User: How does this nanobody sit on its target, a DUF1987 domain-containing protein from Pseudomonas?

Target: MDNFYIDATATSPEVDFRFDQHLLSIKGESYPENAAAFYAPIVQQLRGFLESCKEVRITTNIALAYFNSSSTKMLFSIFDALDRSAQAGNHIEVNWYHDEEDETIFEFGEELKADFTSIIFNDHPITT

Starting nanobody: QVQLVESGGGLVQAGGSLRLSCAASRRISGLHGMAWFRQAPGKEREFVAKIIIAYDFTTYGDSVKGRFTISRDKGKNTVYLQMDSLKPEDTAVYYCAAATGRGSAYDLGLYDYWGQGTQVTVSS

In silico complex, binder last:
């Protein structure tokens, strides 16, 4: 499965899925005009990769400085895919990066951690 | 209250380079982002580049992507705009701006603080 890359814009994050290295990354800000259209190919690529994985370690790095409510629904779909893969026997590690002073991003990460219990969720406050 | 002061503007030939600086009167670690905008005579203020302070994430307007670089020194109250491969179309007053809130880089209302501007003139 080929690696998958989307360059960041002012309104949408960089997506860097290095499937050959089992290293997944989403970084930037997310308030695309149509979140479903932006994330549909991302979720499709992620699910296709995860279905091909058997007892592998996958690292996912997420650093979103801001995301709107429509993007939160898409993040739940991404985490659901990761969690199902973990339940199927893969070692799924998610690194959640946030400004240490951004309580909203931190609290959303705690909600994801509570909802998706099969992944290994690591919180990473960023000190400036 | 944050005061922003731009410097580094001037006259340069097409194909040349300039580096703009924006000095902030206080630590910028409490800001969400800092940005550069520009305004040519008779035109609307145009987004050039933005840096999200906590993450050092950068984004660029389409007309400058690949030629301009926004940066900062960690621990300093200064943001820079390195402008390479300059074109006459880049001639404008360049403004530094800072935001405490989150939102679209293109929304001028997002930015709570603005500098006075520095002139950049690119001759053909």
């Amino acid at each position: 499965m080929d690696n998958f890359y989307i360059d960041a814009t002012a309104t949408s994050p960089e997506v860097d899925f290095r499937f050959d290295q089992h290293l997944l990354s989403i970084k930037g800000e997310s308030y695309p005009e149509n979140a479903a259209a932006f994330y549909a190919p991302i979720v499709q690529q992620l699910r296709g990769f995860l279905e091909s994985c058997k007892e592998v370690r996958i690292t996912t790095n997420i650093a979103l400085a801001y995301f709107n409510s429509s993007s939160t629904k898409m993040l739940f779909s991404i985490f659901d895919a990761l969690d199902r893969s973990a339940q199927a026997g893969n070692h799924i590690e998610v690194n959640w990066y946030h400004d240490e002073e951004d309580e909203t991003i931190f609290e959303f990460g705690e909600e994801l951690k509570a909802d998706f219990t099969s992944i290994i969720f690591n919180d990473h406050p960023i000190t400036t | 209250q944050v005061q922003l002061v731009e410097s580094g503007g001037g006259l340069v030939q097409a194909g040349g380079s300039l580096r703009l600086s924006c000095a902030a009167s206080r630590r910028i670690s409490g800001l969400h982002g800092m940005a550069w905008f520009r305004q040519a005579p008779g035109k609307e203020r145009e987004f050039v580049a933005k840096i999200i302070i906590a993450y050092d994430f950068t984004t660029y307007g389409d007309s400058v992507k690949g030629r301009f670089t926004i940066s900062r020194d960690k621990g300093k109250n200064t943001v820079y705009l390195q402008m390479d491969s300059l074109k006459p179309e880049d001639t404008a007053v360049y403004y530094c701006a800072a935001a405490t809130g989150r939102g679209s880089a293109y929304d001028l209302g997002l930015y709570d603080y603005w500098g006075q501007g520095t002139q950049v003139t690119v001759s053909s």

Reply: With each chain numbered sequentially, CDR2 places Y55 against target residues 63–65, H98, D99 and I126, while K50 forms a salt bridge with target E29. CDR1's H32 hydrogen-bonds to the same glutamate, and CDR3 meets target Y31 and Y66. All structures and binding outcomes here are computed, not measured.

User: What does R102L+S104Y do to the binder?

Reply: Computed binding goes down sharply. Leucine keeps arginine's contact with target Y66 but loses the salt bridge to target D102. Tyrosine adds target T11 to serine's contact with Y31, apparently without compensating.

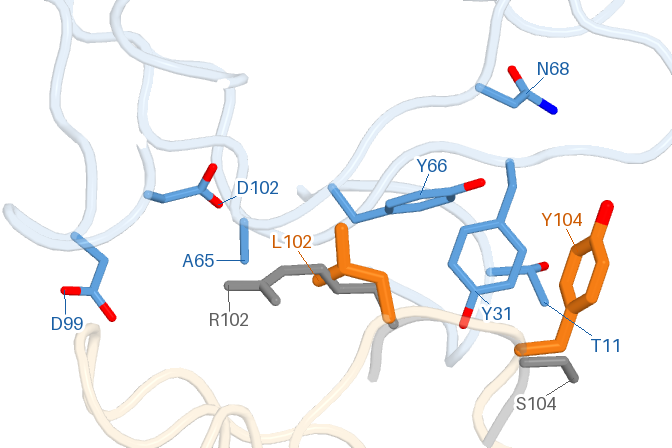
R102L+S104Y near target Y31, Y66 and D102, with old side chains gray, new ones orange and target residues blue. These views use one predicted model apiece and draw its polar contacts as dashes; the text follows the consensus of the predictions, so the two can differ.

User: And S29D+H32Q+S104L?

Reply: This variant scores below the start. Glutamine preserves the hydrogen bond to target E29, but aspartate only grazes target T128. The binder shifts, with L104 leaving target Y31 for F67, T104 and F108, and binder Y55 loses its bond to the target D99 backbone.

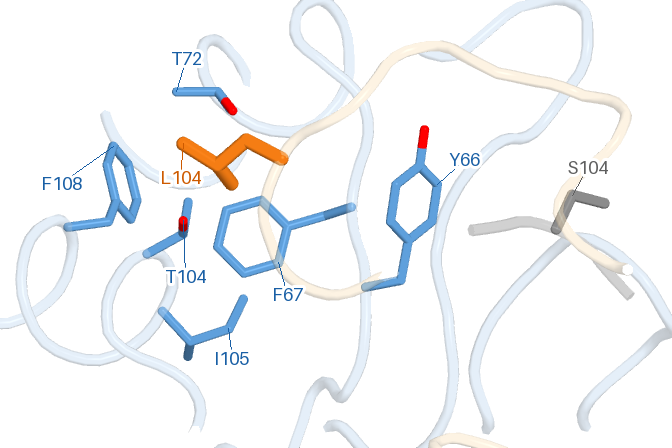
S104L near target F67, T104 and F108, with the old binder overlaid on the new pose.

User: What about I52F alone?

Reply: It is predicted to impair binding severely, and no reliable complex emerges. Isoleucine rests against target E29 and A65, where an aromatic ring may be too bulky.

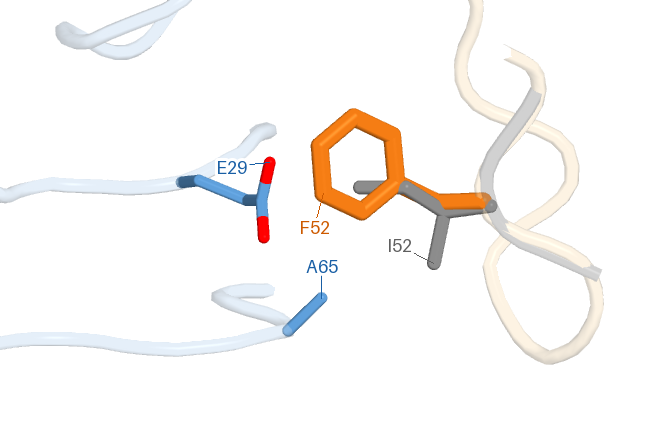
I52F overlaid on the earlier pose, beside target E29 and A65.

User: How does Y55F+R102Y+Y106D fare?

Reply: Predicted binding is weaker. Phenylalanine retains most of tyrosine's packing but lacks the hydroxyl to bond with the target D99 backbone. Binder Y102 replaces the salt bridge to target D102 with a hydrogen bond, and D106 hardly reaches target A10. Any of these could contribute.

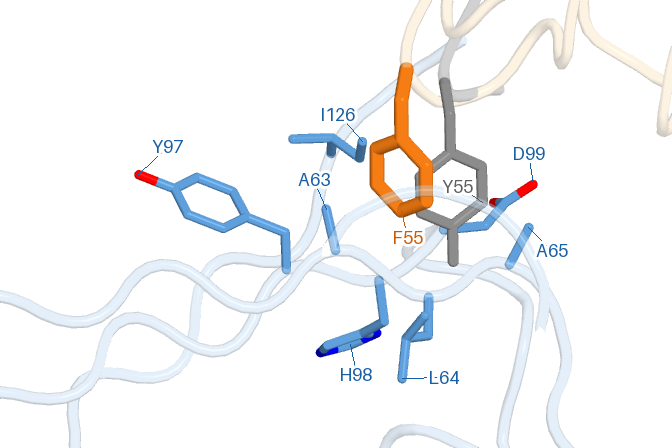
Y55F among target A63, L64, H98, D99 and I126.

User: And Y55V+F57L+Y106V?

Reply: The modelled interface deteriorates greatly, leaving no dependable pose. The original rings cover target A63, K27, A10 and their surroundings, which smaller side chains probably cannot fill.

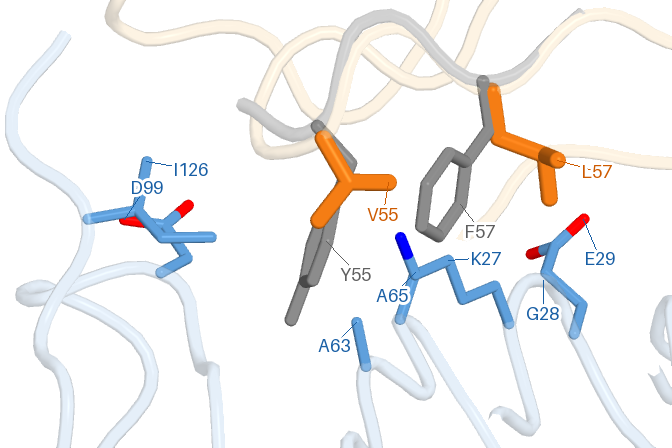
Y55V+F57L overlaid on the earlier pose, near target K27, A63 and D99.

User: What happens with G103R+A105V+L108V?

Reply: Computed binding goes up, making this the current lead. Binder positions 103 and 105 give up their backbone hydrogen bonds to target Y31, but V108 settles against target Y31 and Y66, whereas leucine had no lasting contact. Binder K50 also gains a bond to the target A10 backbone. These gains may outweigh the losses, though no single mutation can be credited.

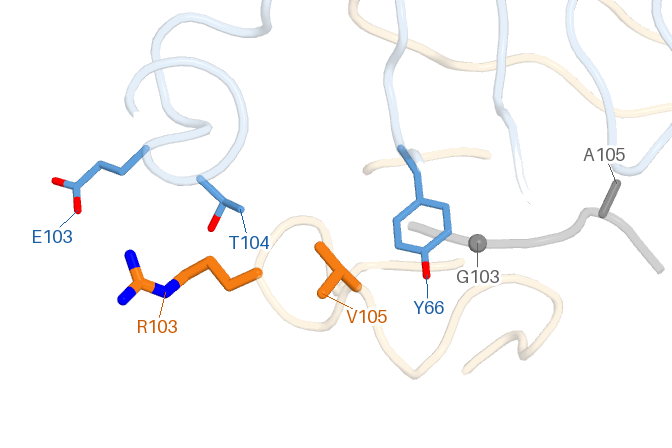
G103R+A105V near target Y66, E103 and T104, with the old binder overlaid on the new pose.

User: From that lead, what does Y55W+R102V do?

Reply: It scores far below the lead. Tryptophan reaches target K27 and Y97 but loses I126 and the bond tyrosine makes to the target L64 backbone. Valine cannot keep arginine's salt bridges, which in this lead go to target D99 and E101.

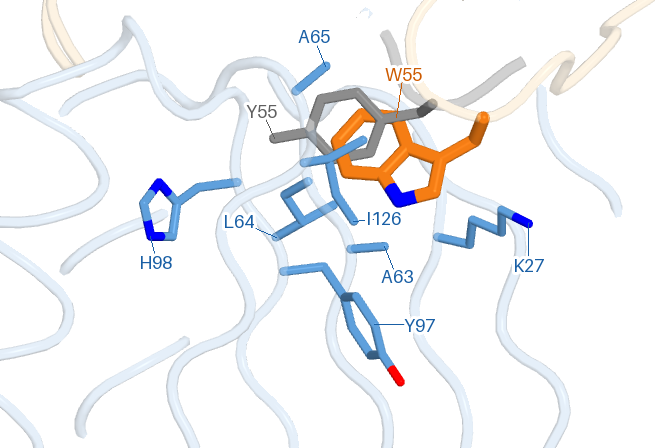
Y55W among target K27, L64, Y97 and I126.

User: What about K50V?

Reply: Predicted binding is much weaker, and the binder's placement becomes uncertain. Lysine pairs with target E29 and bonds to the A10 backbone. Short, uncharged valine can do neither, which suggests lysine is an anchor.

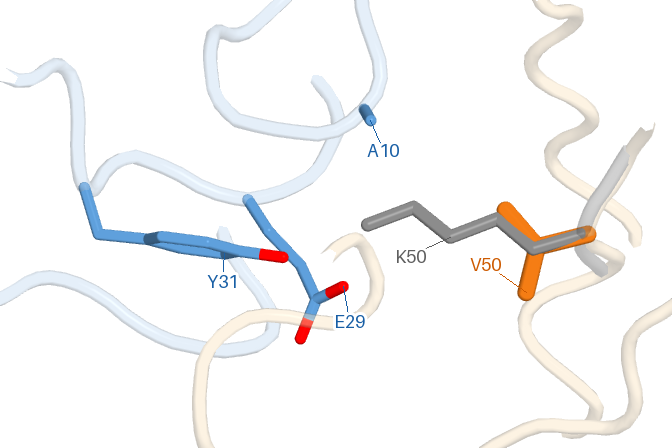
K50V overlaid on the earlier pose, near target A10, E29 and Y31.

User: And A54R+R102H?

Reply: The modelled interface deteriorates markedly. Both positions leave target D99 as the pose moves: arginine pairs with target E111, and histidine lies against E111 and A114. The new salt bridge apparently cannot replace those lost at target D99 and E101.

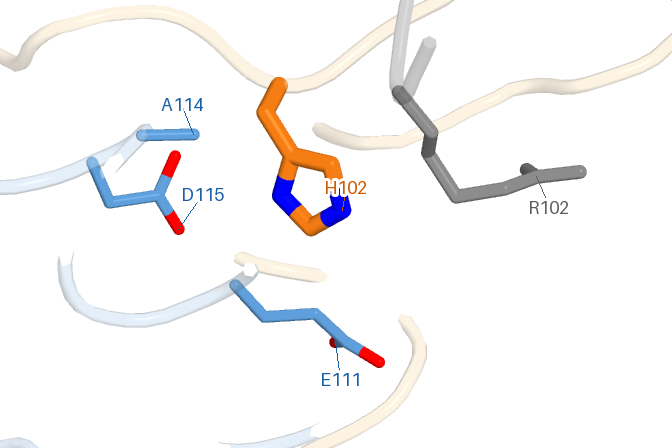
R102H near target E111 and A114, with the old binder overlaid on the new pose.

User: How about H32I+R103S+V105Y?

Reply: Computed binding goes down steeply, with no trustworthy pose to interpret. Isoleucine cannot reproduce histidine's hydrogen bond to target E29, and tyrosine might crowd target Y66, which valine only brushes. Binder R103 has no stable contact to lose.

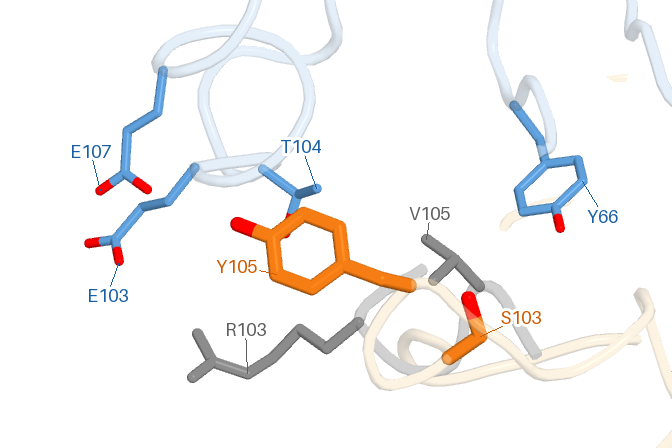
R103S+V105Y overlaid on the earlier pose, near target Y66, E103 and T104.

User: What comes of Y55M+F57Y+R102K?

Reply: This variant is predicted to impair binding greatly. Methionine loses target H98, I126 and the L64 backbone bond, while Y57 loses target A8 and E14. Lysine keeps arginine's charge but not its salt bridges, so even conservative mutations can shed contacts.

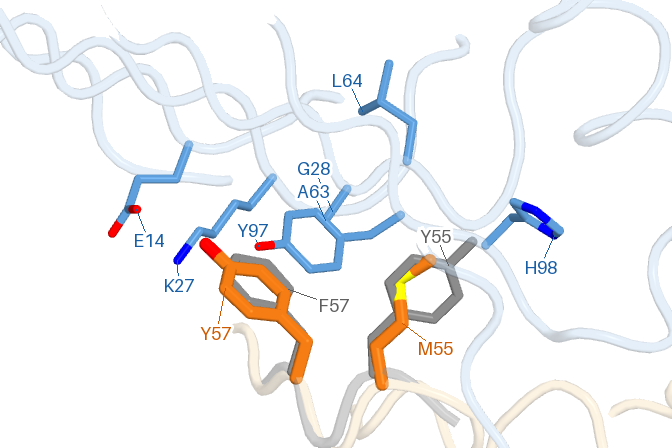
Y55M+F57Y near target E14, K27, L64 and H98.

User: And Y106L+V108Y?

Reply: It scores about level with the current lead, which stays. Leucine skims target E29, Y31 and Y66 from a previously unengaged position, while Y108 loses valine's packing against those tyrosines. The contacts do not explain why this costs so little.

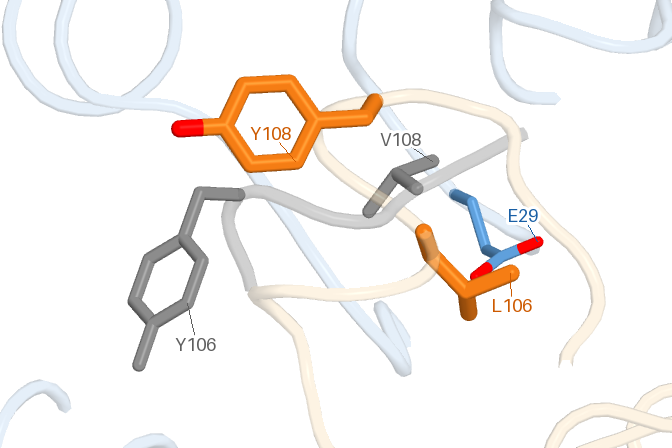
Y106L+V108Y near target E29, with the old binder overlaid on the new pose.

User: What does S29A do?

Reply: Predicted binding is essentially unchanged, so serine stays. Either side chain only grazes target T128, suggesting this CDR1 position contributes little.

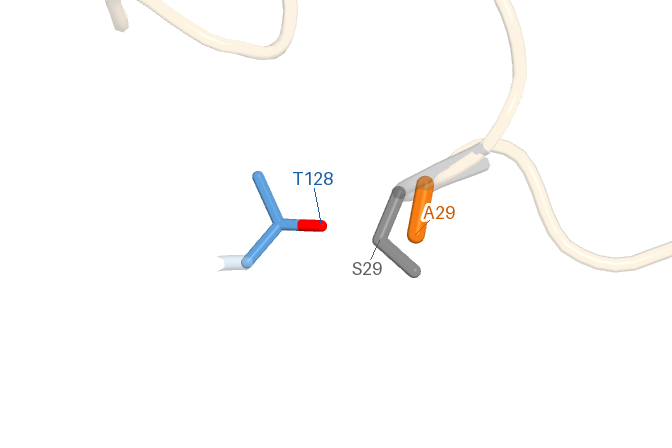
S29A beside target T128.

User: And G101K?

Reply: The modelled interface improves, and this variant becomes the current lead. Where glycine had no persistent contact, lysine forms salt bridges with target D99 and E101, plausibly because its long, positive side chain suits that acidic patch. Binder Y55 also regains its bond to the target D99 backbone.

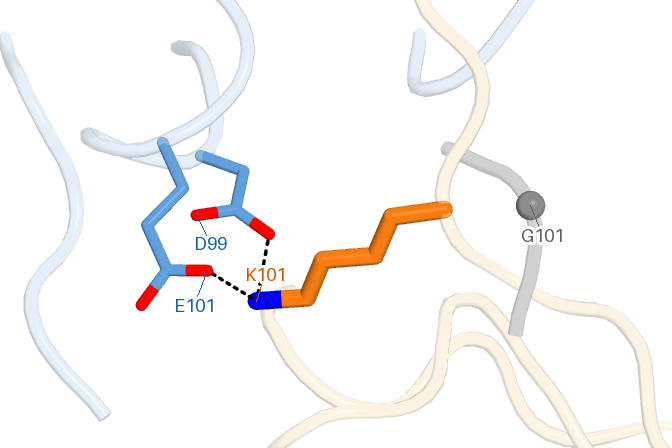
G101K beside target D99 and E101.

User: What about I52L+V108I?

Reply: It scores above the current lead and replaces it. Leucine touches the same target G28, E29 and A65, while the larger I108 reaches both target Y31 and Y66, where valine in the preceding lead meets only Y31. A closer hydrophobic fit at either position may be responsible, despite binder Y55 losing its bond to target L64.

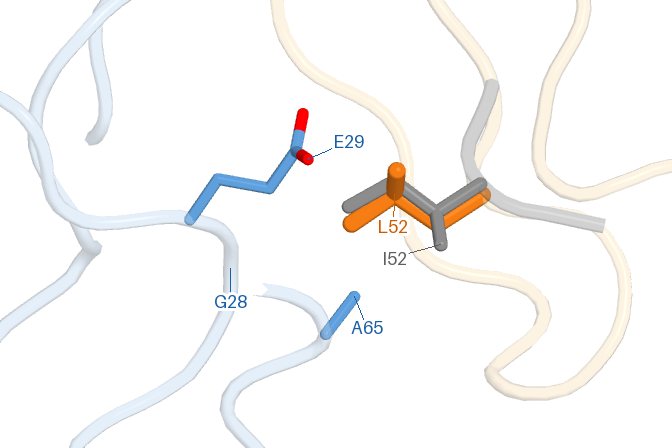
I52L beside target G28, E29 and A65.

User: How does S29D+K101L+I108R compare?

Reply: Computed binding holds roughly steady, and the lead is kept. Aspartate remains marginal at target T128, leucine trades salt bridges for packing against target E101 and D102, and arginine scarcely meets target Y31. The contacts leave this tolerance unexplained.

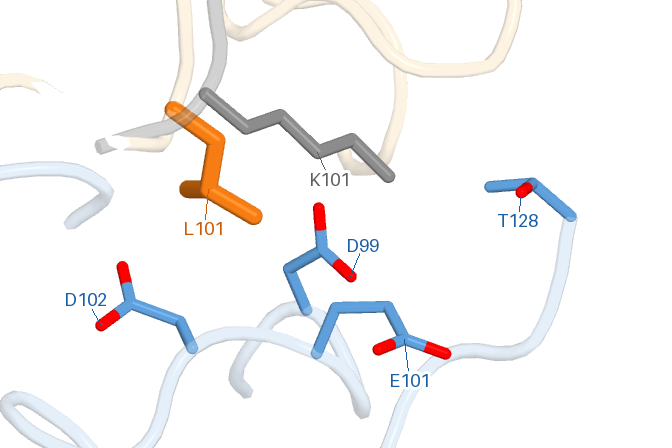
K101L near target D99, E101 and D102.

User: Which design is best overall, and what does this target want?

Reply: The best carries I52L+G101K+G103R+A105V+L108I, with a confidently modelled interface and predicted binding far stronger than the start's.

Its sequence: QVQLVESGGGLVQAGGSLRLSCAASRRISGLHGMAWFRQAPGKEREFVAKILIAYDFTTYGDSVKGRFTISRDKGKNTVYLQMDSLKPEDTAVYYCAAATKRRSVYDIGLYDYWGQGTQVTVSS

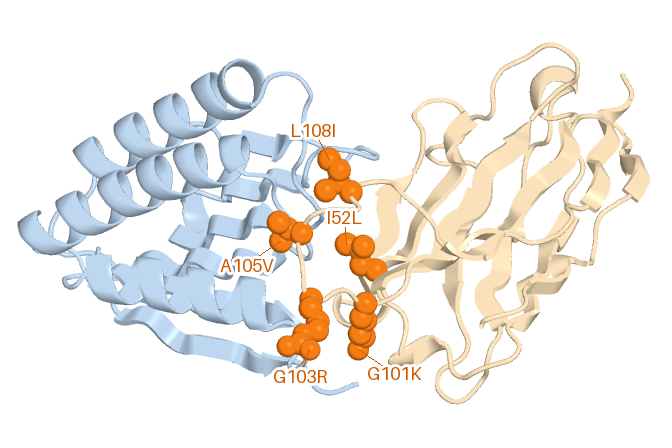
The final complex, with the target pale blue, the binder pale orange and side chains differing from the start as orange spheres.

The predictions favor a core built on CDR2. Binder K50, alongside CDR1's H32, engages target E29, an aliphatic side chain at 52 fits against target A65, and aromatic Y55 and F57 cover the neighboring strands. Framework F47 and K65 add contacts at target A10 and D7.

In CDR3, they favor lysine at 101 facing target D99 and E101, and isoleucine at 108 against target Y31 and Y66, although both positions tolerate alternatives in combination.

They argue against valine at binder position 50 and phenylalanine at 52. Replacing binder Y55 or R102 also looks risky: every such variant scores lower, though neither is mutated alone and R102 is not among the final contacts.